# Substitutions in a nanobody modelled against acyl carrier protein

The starting design was a 117-residue nanobody (VHH) that sat against a largely helical face of an acyl carrier protein from Pseudomonadota, using both its loops and its framework. Structures and effects on binding were all computed, with a model scoring each interface, and none was measured.

Target: MMSIIEELQPIFRSVFEDTGLIVTREMSANDVENWDSLNHITLIVEIELHTGLTLTTEDLMNLANVGDFIDMLESKGFIPNGAG

Starting design: QVQLVESGGGLVQAGDSLRLSCAASGRYFDIAAMGWFRQAPGKERERVASIDVNDGRTDYADSVKGRFTISRDNAKRTLYLQMNTLKPEDTAVYYCAAVLGSFSMYWGQGTQVTVSS

Computed backbone of the complex, before any changes:
């Protein structure tokens, strides 16, 4: 069984060009050198493509870290290892 | 809070040009990147172009490379999209987006661009 973090980790690694990146719920842009604002846009696009979700301003507002982002995805119905 | 207001859309003919504008207000001093997205009827929203506020690095969708140019006027806090050689396939609602250094991402309300043949 794969967690949401485990499923999304390859996307984070690819977008941030860091094959050794270990994603945690507490992680934020301040913790990752290549997590600049342009790559943040790329991350959101790649996650929308992977999950099939459309993320609104309300969905993306006030997210402090990866954990908040994952909680938001779950609230929109994303299920790891499920059909997208 | 960040507020984004797009303008400049309209009905044009294939081959025409348009320039879209996006005025940013609110916590605009926290904006670290901006971009243009579009959504055609029945399709997923797609990225058109994006720009880093600090270093000016840009990225474009393959479908618009060479025709569209993203730019910013820092003094006016306005993002632009110059759209040249418009095609019917460019017909969509165009949205401005901003991302803050804090992960928060904001969307504007959109402006309609319609390109007739």

Numbering is sequential along each chain and follows no antibody scheme. The nanobody's CDR3 loop covered the target from W35 to I44 and from T57 to L63. Framework F37 rested on target I41 and V45, while framework R45 and CDR2 R57 formed salt bridges with target E48 and D36, respectively. Each candidate carried substitutions in the nanobody and was compared with the current lead, initially this design.

## L100→T and F103→Y

In CDR3, L100 grazed target S37, while F103 packed against target A29, W35, H40 and L63 and hydrogen-bonded to H40 through its backbone. The modelled interface improved, and this candidate became the current lead. T100 remained peripheral. Y103 gave up L63 but added target D36 and S37, plus a hydrogen bond to the W35 backbone. A hydroxyl plausibly suited this polar rim, although neither substitution was tested alone.

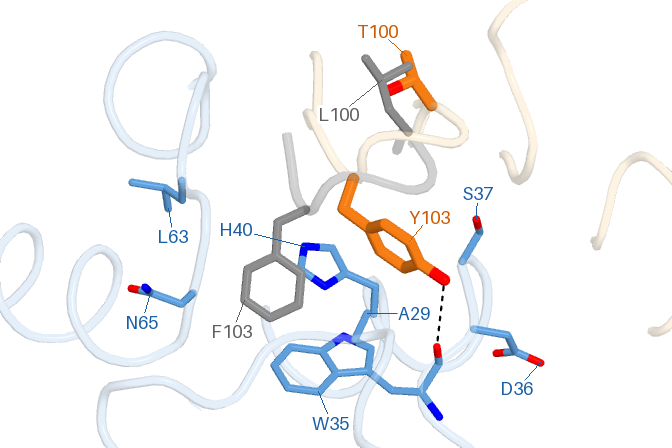
F103→Y and L100→T near target W35, D36, S37 and H40, with old side chains in gray, new ones in orange and target residues in blue. Throughout, dashed lines are the polar contacts of just the one model drawn; only those that persist from model to model count as bonds in the text.

## N54→F and T100→L

N54 in CDR2 had no stable contact with the target, and T100 only brushed target S37. This candidate was inferior by the score and was dropped. F54 found no partner, L100 stayed marginal, and nanobody V99 lost its packing on target S37. Both substitutions added hydrophobic surface with apparently little to bury it against.

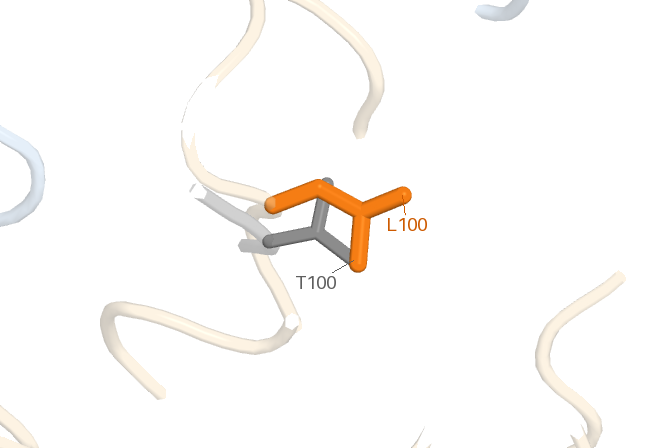
T100→L, with no target residue near enough to be drawn.

## A32→G

A32 in CDR1 made only glancing contact with target S37. Removing its methyl group greatly improved the modelled interface, and G32 was carried forward. The glycine itself hardly reached the target, but neighbouring A33 gained packing on target L38, and nanobody M105 formed a backbone-to-backbone hydrogen bond with target L60. Glycine may have allowed a loop conformation that seated the whole nanobody better.

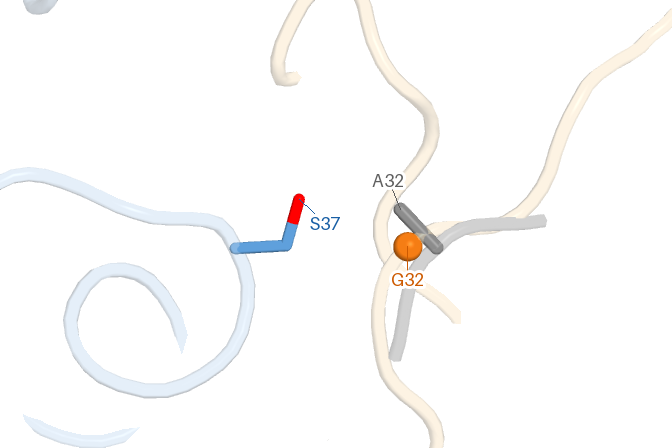
A32→G beside target S37.

## G35→D and S104→D

G35 in CDR1 lay at the limit of contact with target I41. S104 in CDR3 packed against target M61 and hydrogen-bonded to the backbone of target N62. The pair was far inferior by the score and was discarded. The model could not place the nanobody with confidence, so contacts offered no explanation. Two added negative charges may have been poorly suited to an acidic target, particularly beside its hydrophobic I41.

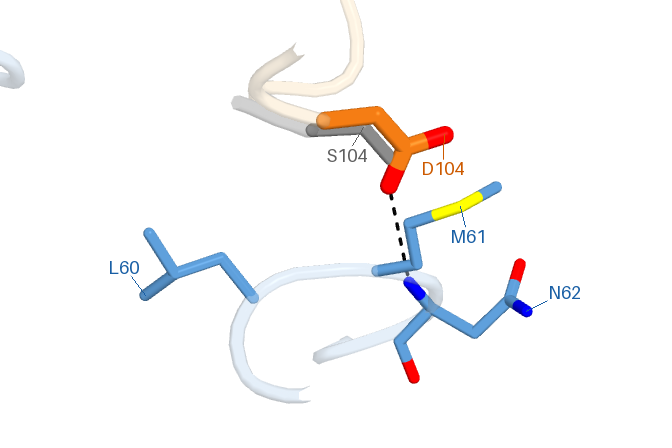
S104→D near target L60, M61 and N62.

## D59→S and Y106→F

D59 in CDR2 lightly touched target L38 and T42, and Y106 in CDR3 lay against target T57 and M61. The modelled interface deteriorated, leaving the current lead in place. F106 kept both packing partners, S59 had no lasting contact, and framework R47 lost its hydrogen bond to target T42. That indirect loss may have mattered, but a cost from removing the tyrosine hydroxyl could not be excluded.

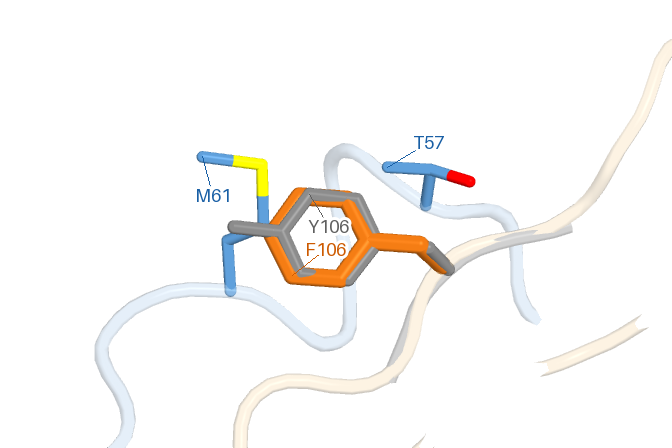
Y106→F beside target T57 and M61.

## G32→N and S50→D

G32 skimmed target S37, while S50 in CDR2 packed against target I41. By the score, the candidate was much inferior, and it was set aside. N32 remained marginal and D50 packed on target L38 instead. Nanobody M105 picked up target I41 but lost its backbone bond to L60, and S104 came away from target M61. A carboxylate among hydrophobic side chains was one likely liability, and the loss of glycine another.

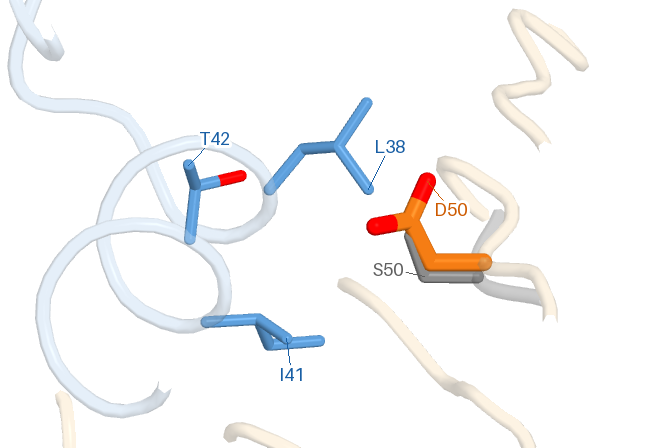
S50→D near target L38, I41 and T42.

## G32→W

Tryptophan replaced the glycine at the edge of target S37. The modelled interface deteriorated sharply, and glycine was retained. Despite its size, W32 still scarcely met S37. Nanobody A33 lost target L38 and V99 lost S37, while nanobody Q1 and E44 reached target M61 and L49, respectively. Such scattered changes suggested that the altered loop had shifted the nanobody on the target.

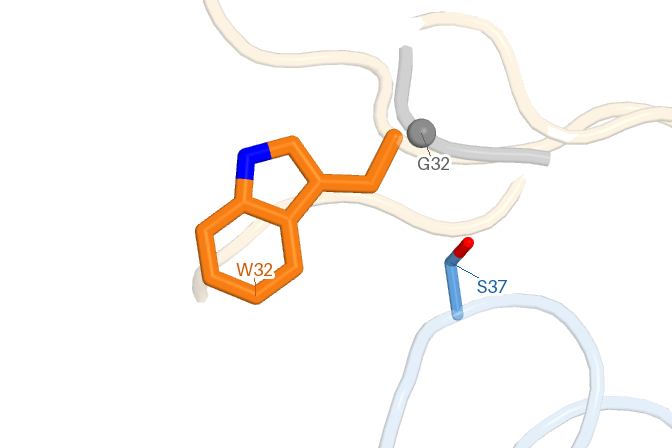
G32→W beside target S37.

## M105→V

M105 in CDR3 packed against target I44 and L60 and shared a backbone hydrogen bond with L60. Valine proved far inferior by the score and was not kept. It packed on target I41 and L60, no longer reached I44, and made its backbone bond to target T57 instead. A few contacts appeared elsewhere, but nanobody R47 lost its bond to target T42, and D52 and R57 left target L38. The short, branched side chain probably could not fill the hydrophobic site as methionine had.

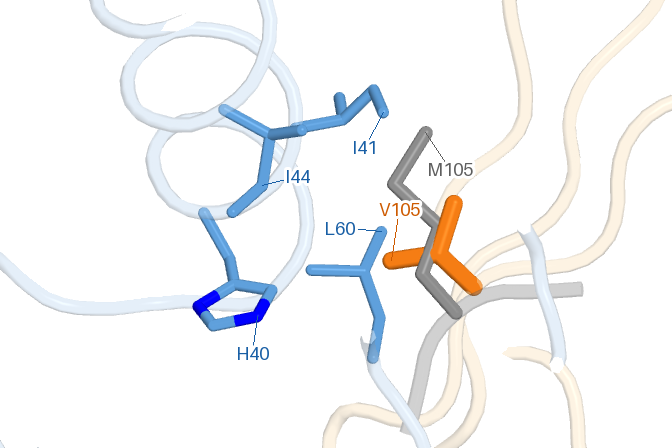
M105→V among target H40, I41, I44 and L60.

## G35→A and S50→H

Both positions faced target I41, which G35 grazed and S50 packed against. A large deterioration of the modelled interface followed, and the current lead stood. A35 now packed on I41, H50 lay against target L38, and nanobody S104 lost target M61. Added bulk may have crowded the space around I41, though the two effects could not be separated.

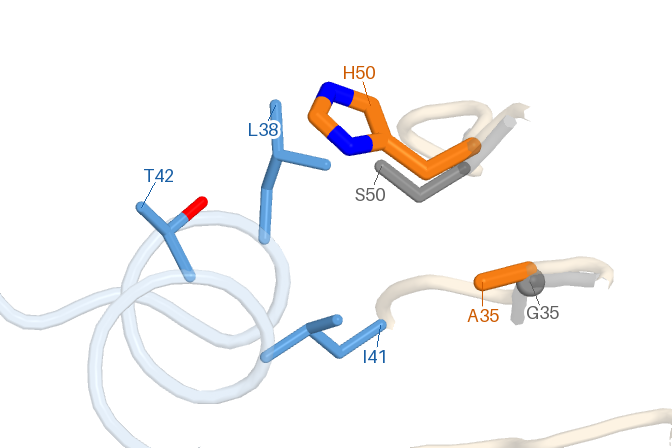
S50→H and G35→A near target L38, I41 and T42.

## S104→Q

This substitution lengthened the serine that touched target M61 and bonded to the N62 backbone. The score placed the candidate far below the current lead, so serine stayed. Q104 kept the N62 bond but lost M61, as did nanobody Y106. The backbone bonds from Y103 to target H40 and from M105 to target L60 also disappeared, although T100 gained one to target S37. The larger side chain appeared to displace CDR3.

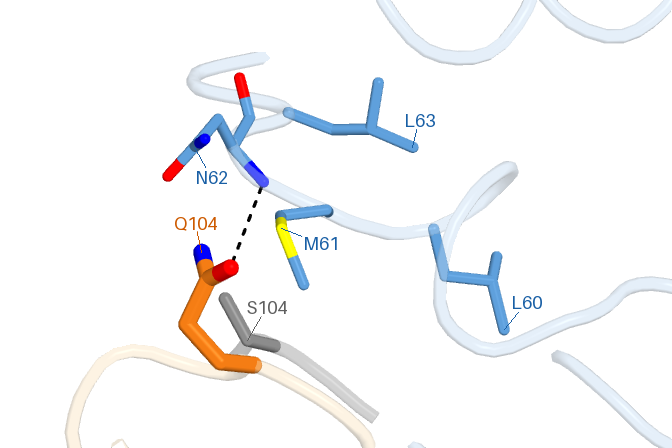
S104→Q near target L60, M61, N62 and L63.

## R57→K and Y103→N

Nanobody R57 formed a salt bridge with target D36 and packed on L38, while Y103 spanned target A29, W35, D36, S37 and H40. The modelled interface deteriorated markedly, and neither substitution was adopted. K57 kept L38 but lost the salt bridge despite its positive charge, and N103 contacted only H40. A new backbone bond from T100 to target S37 evidently did not offset these losses.

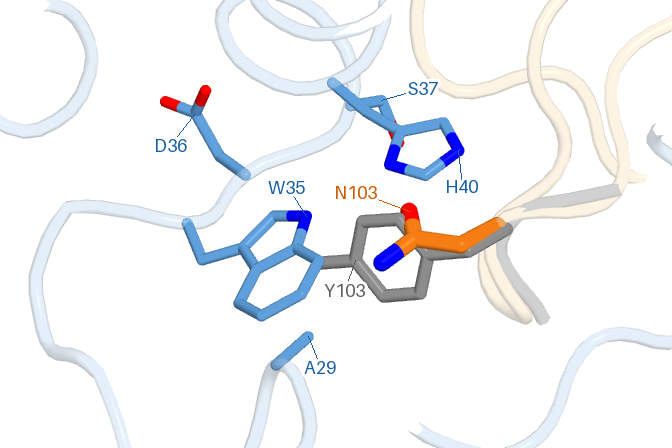
Y103→N near target A29, W35, D36, S37 and H40.

## T58→N and D59→H

In CDR2, nanobody T58 had no persistent target contact, and D59 brushed target L38 and T42. This candidate was superior by the score and took over as the current lead. Neither new residue held a contact, and the only gain was packing of framework R47 on target T42, which explained little. Removing a negative charge might have helped, but the earlier candidate containing D59→S had also done so and was inferior.

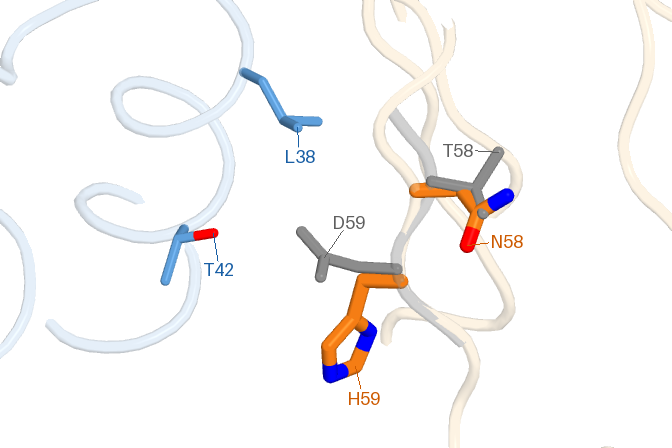
D59→H and T58→N near target L38 and T42.

## G32→A and S104→R

Alanine returned to the position bordering target S37, and arginine replaced the serine that met target M61 and N62. The combination was far inferior by the score and was abandoned. No reliable binding arrangement was predicted. It undid the favorable glycine substitution and put a long side chain where glutamine had fared poorly, so either could have contributed.

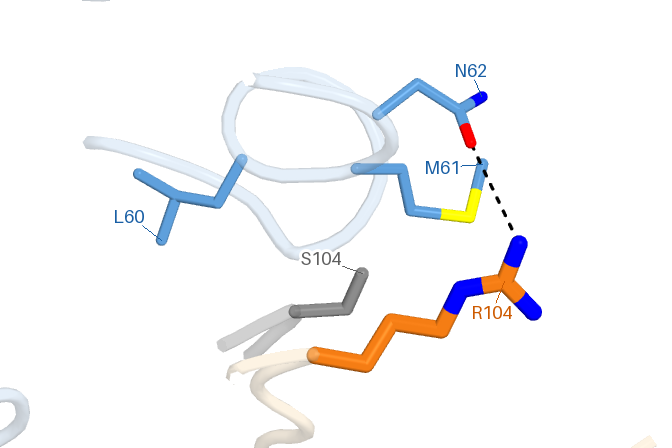
S104→R near target L60, M61 and N62.

## G32→S

Serine introduced a small polar side chain where glycine had only grazed target S37. The modelled interface deteriorated substantially, and the current lead was unchanged. S32 did form a hydrogen bond to S37, so the contacts did not account for the result. The backbone freedom of glycine may have been worth more than that bond.

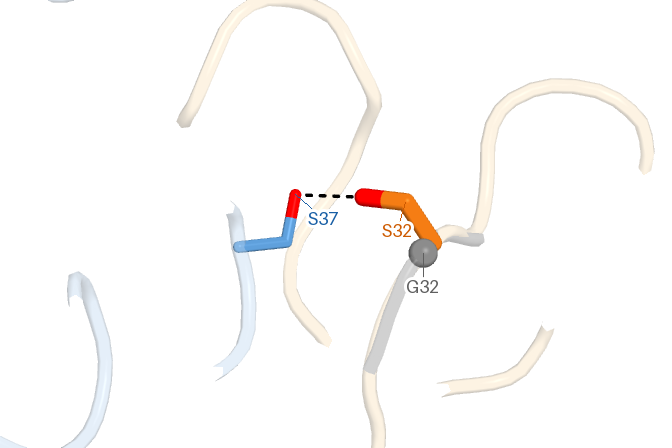
G32→S beside target S37.

## G32→E

The same glycine, on the fringe of target S37, was exchanged for glutamate. This candidate was inferior by the score, though by less than the serine variant, and was not retained. E32 also hydrogen-bonded to S37. Since the longer residue cost less, size alone could not explain this position, and a conformational preference for glycine seemed more likely.

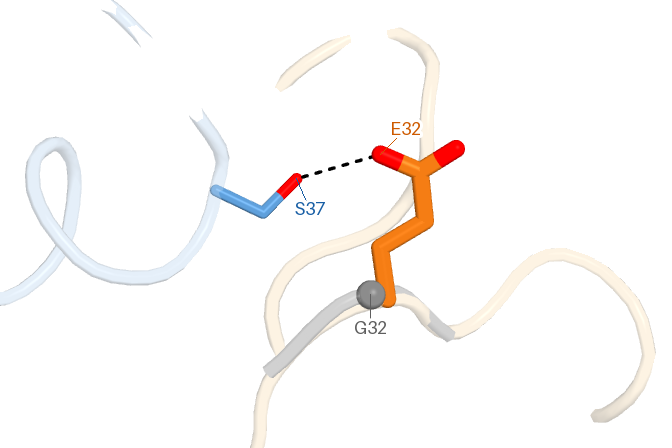
G32→E beside target S37.

## Y103→Q and S104→M

Y103 covered target A29, W35, D36, S37 and H40, and S104 engaged target M61 and N62. With both replaced, the modelled interface deteriorated greatly, and the current lead was kept. Q103 preserved both of the tyrosine's hydrogen bonds but lost D36 and S37, while M104 kept M61 without the N62 bond. As with Q104, nanobody M105 lost its bond to target L60 and Y106 lost M61, again suggesting that bulk at 104 disturbed the loop.

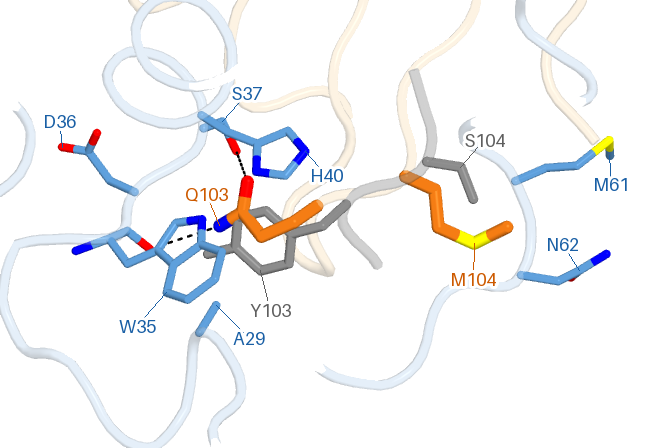
Y103→Q and S104→M near target W35, H40, M61 and N62.

## The final design and what the predictions favored

The best design overall carried A32→G, T58→N, D59→H, L100→T and F103→Y. It was far superior to the starting design by the score, and its interface was predicted with confidence.

Final design: QVQLVESGGGLVQAGDSLRLSCAASGRYFDIGAMGWFRQAPGKERERVASIDVNDGRNHYADSVKGRFTISRDNAKRTLYLQMNTLKPEDTAVYYCAAVTGSYSMYWGQGTQVTVSS

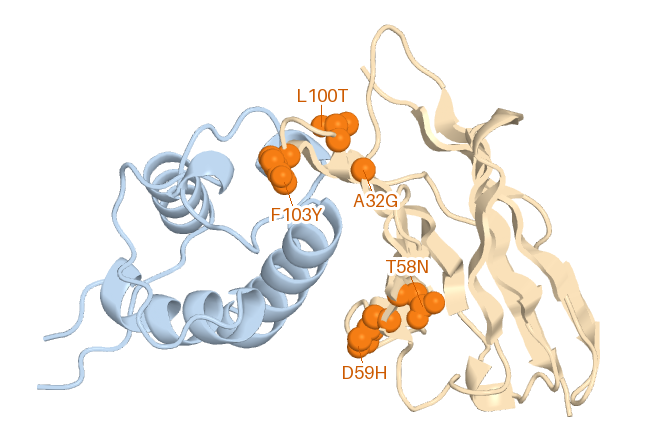
The final complex, with the target in pale blue, the nanobody in pale orange and side chains that differ from the start as orange spheres.

CDR3 carried much of the modelled interface. The predictions favored tyrosine at 103 over target W35 to H40, a small hydrogen-bonding serine at 104 beside target M61 and N62, and a long hydrophobic methionine at 105 reaching target I44 and L60. Nanobody F37 and V99, never varied, covered target I41, while Y106 and W107 lay against target T57. Arginines at nanobody positions 45, 47 and 57 supplied polar anchors to target E48, T42 and D36, respectively.

The predictions also favored glycine at nanobody position 32, even over residues that bonded to target S37. They disfavored a larger residue at 104 and valine at 105. On evidence from paired substitutions only, they argued against bulk or negative charge at 35 and 50, near target I41, and against losing the ring at 103 or the arginine at 57.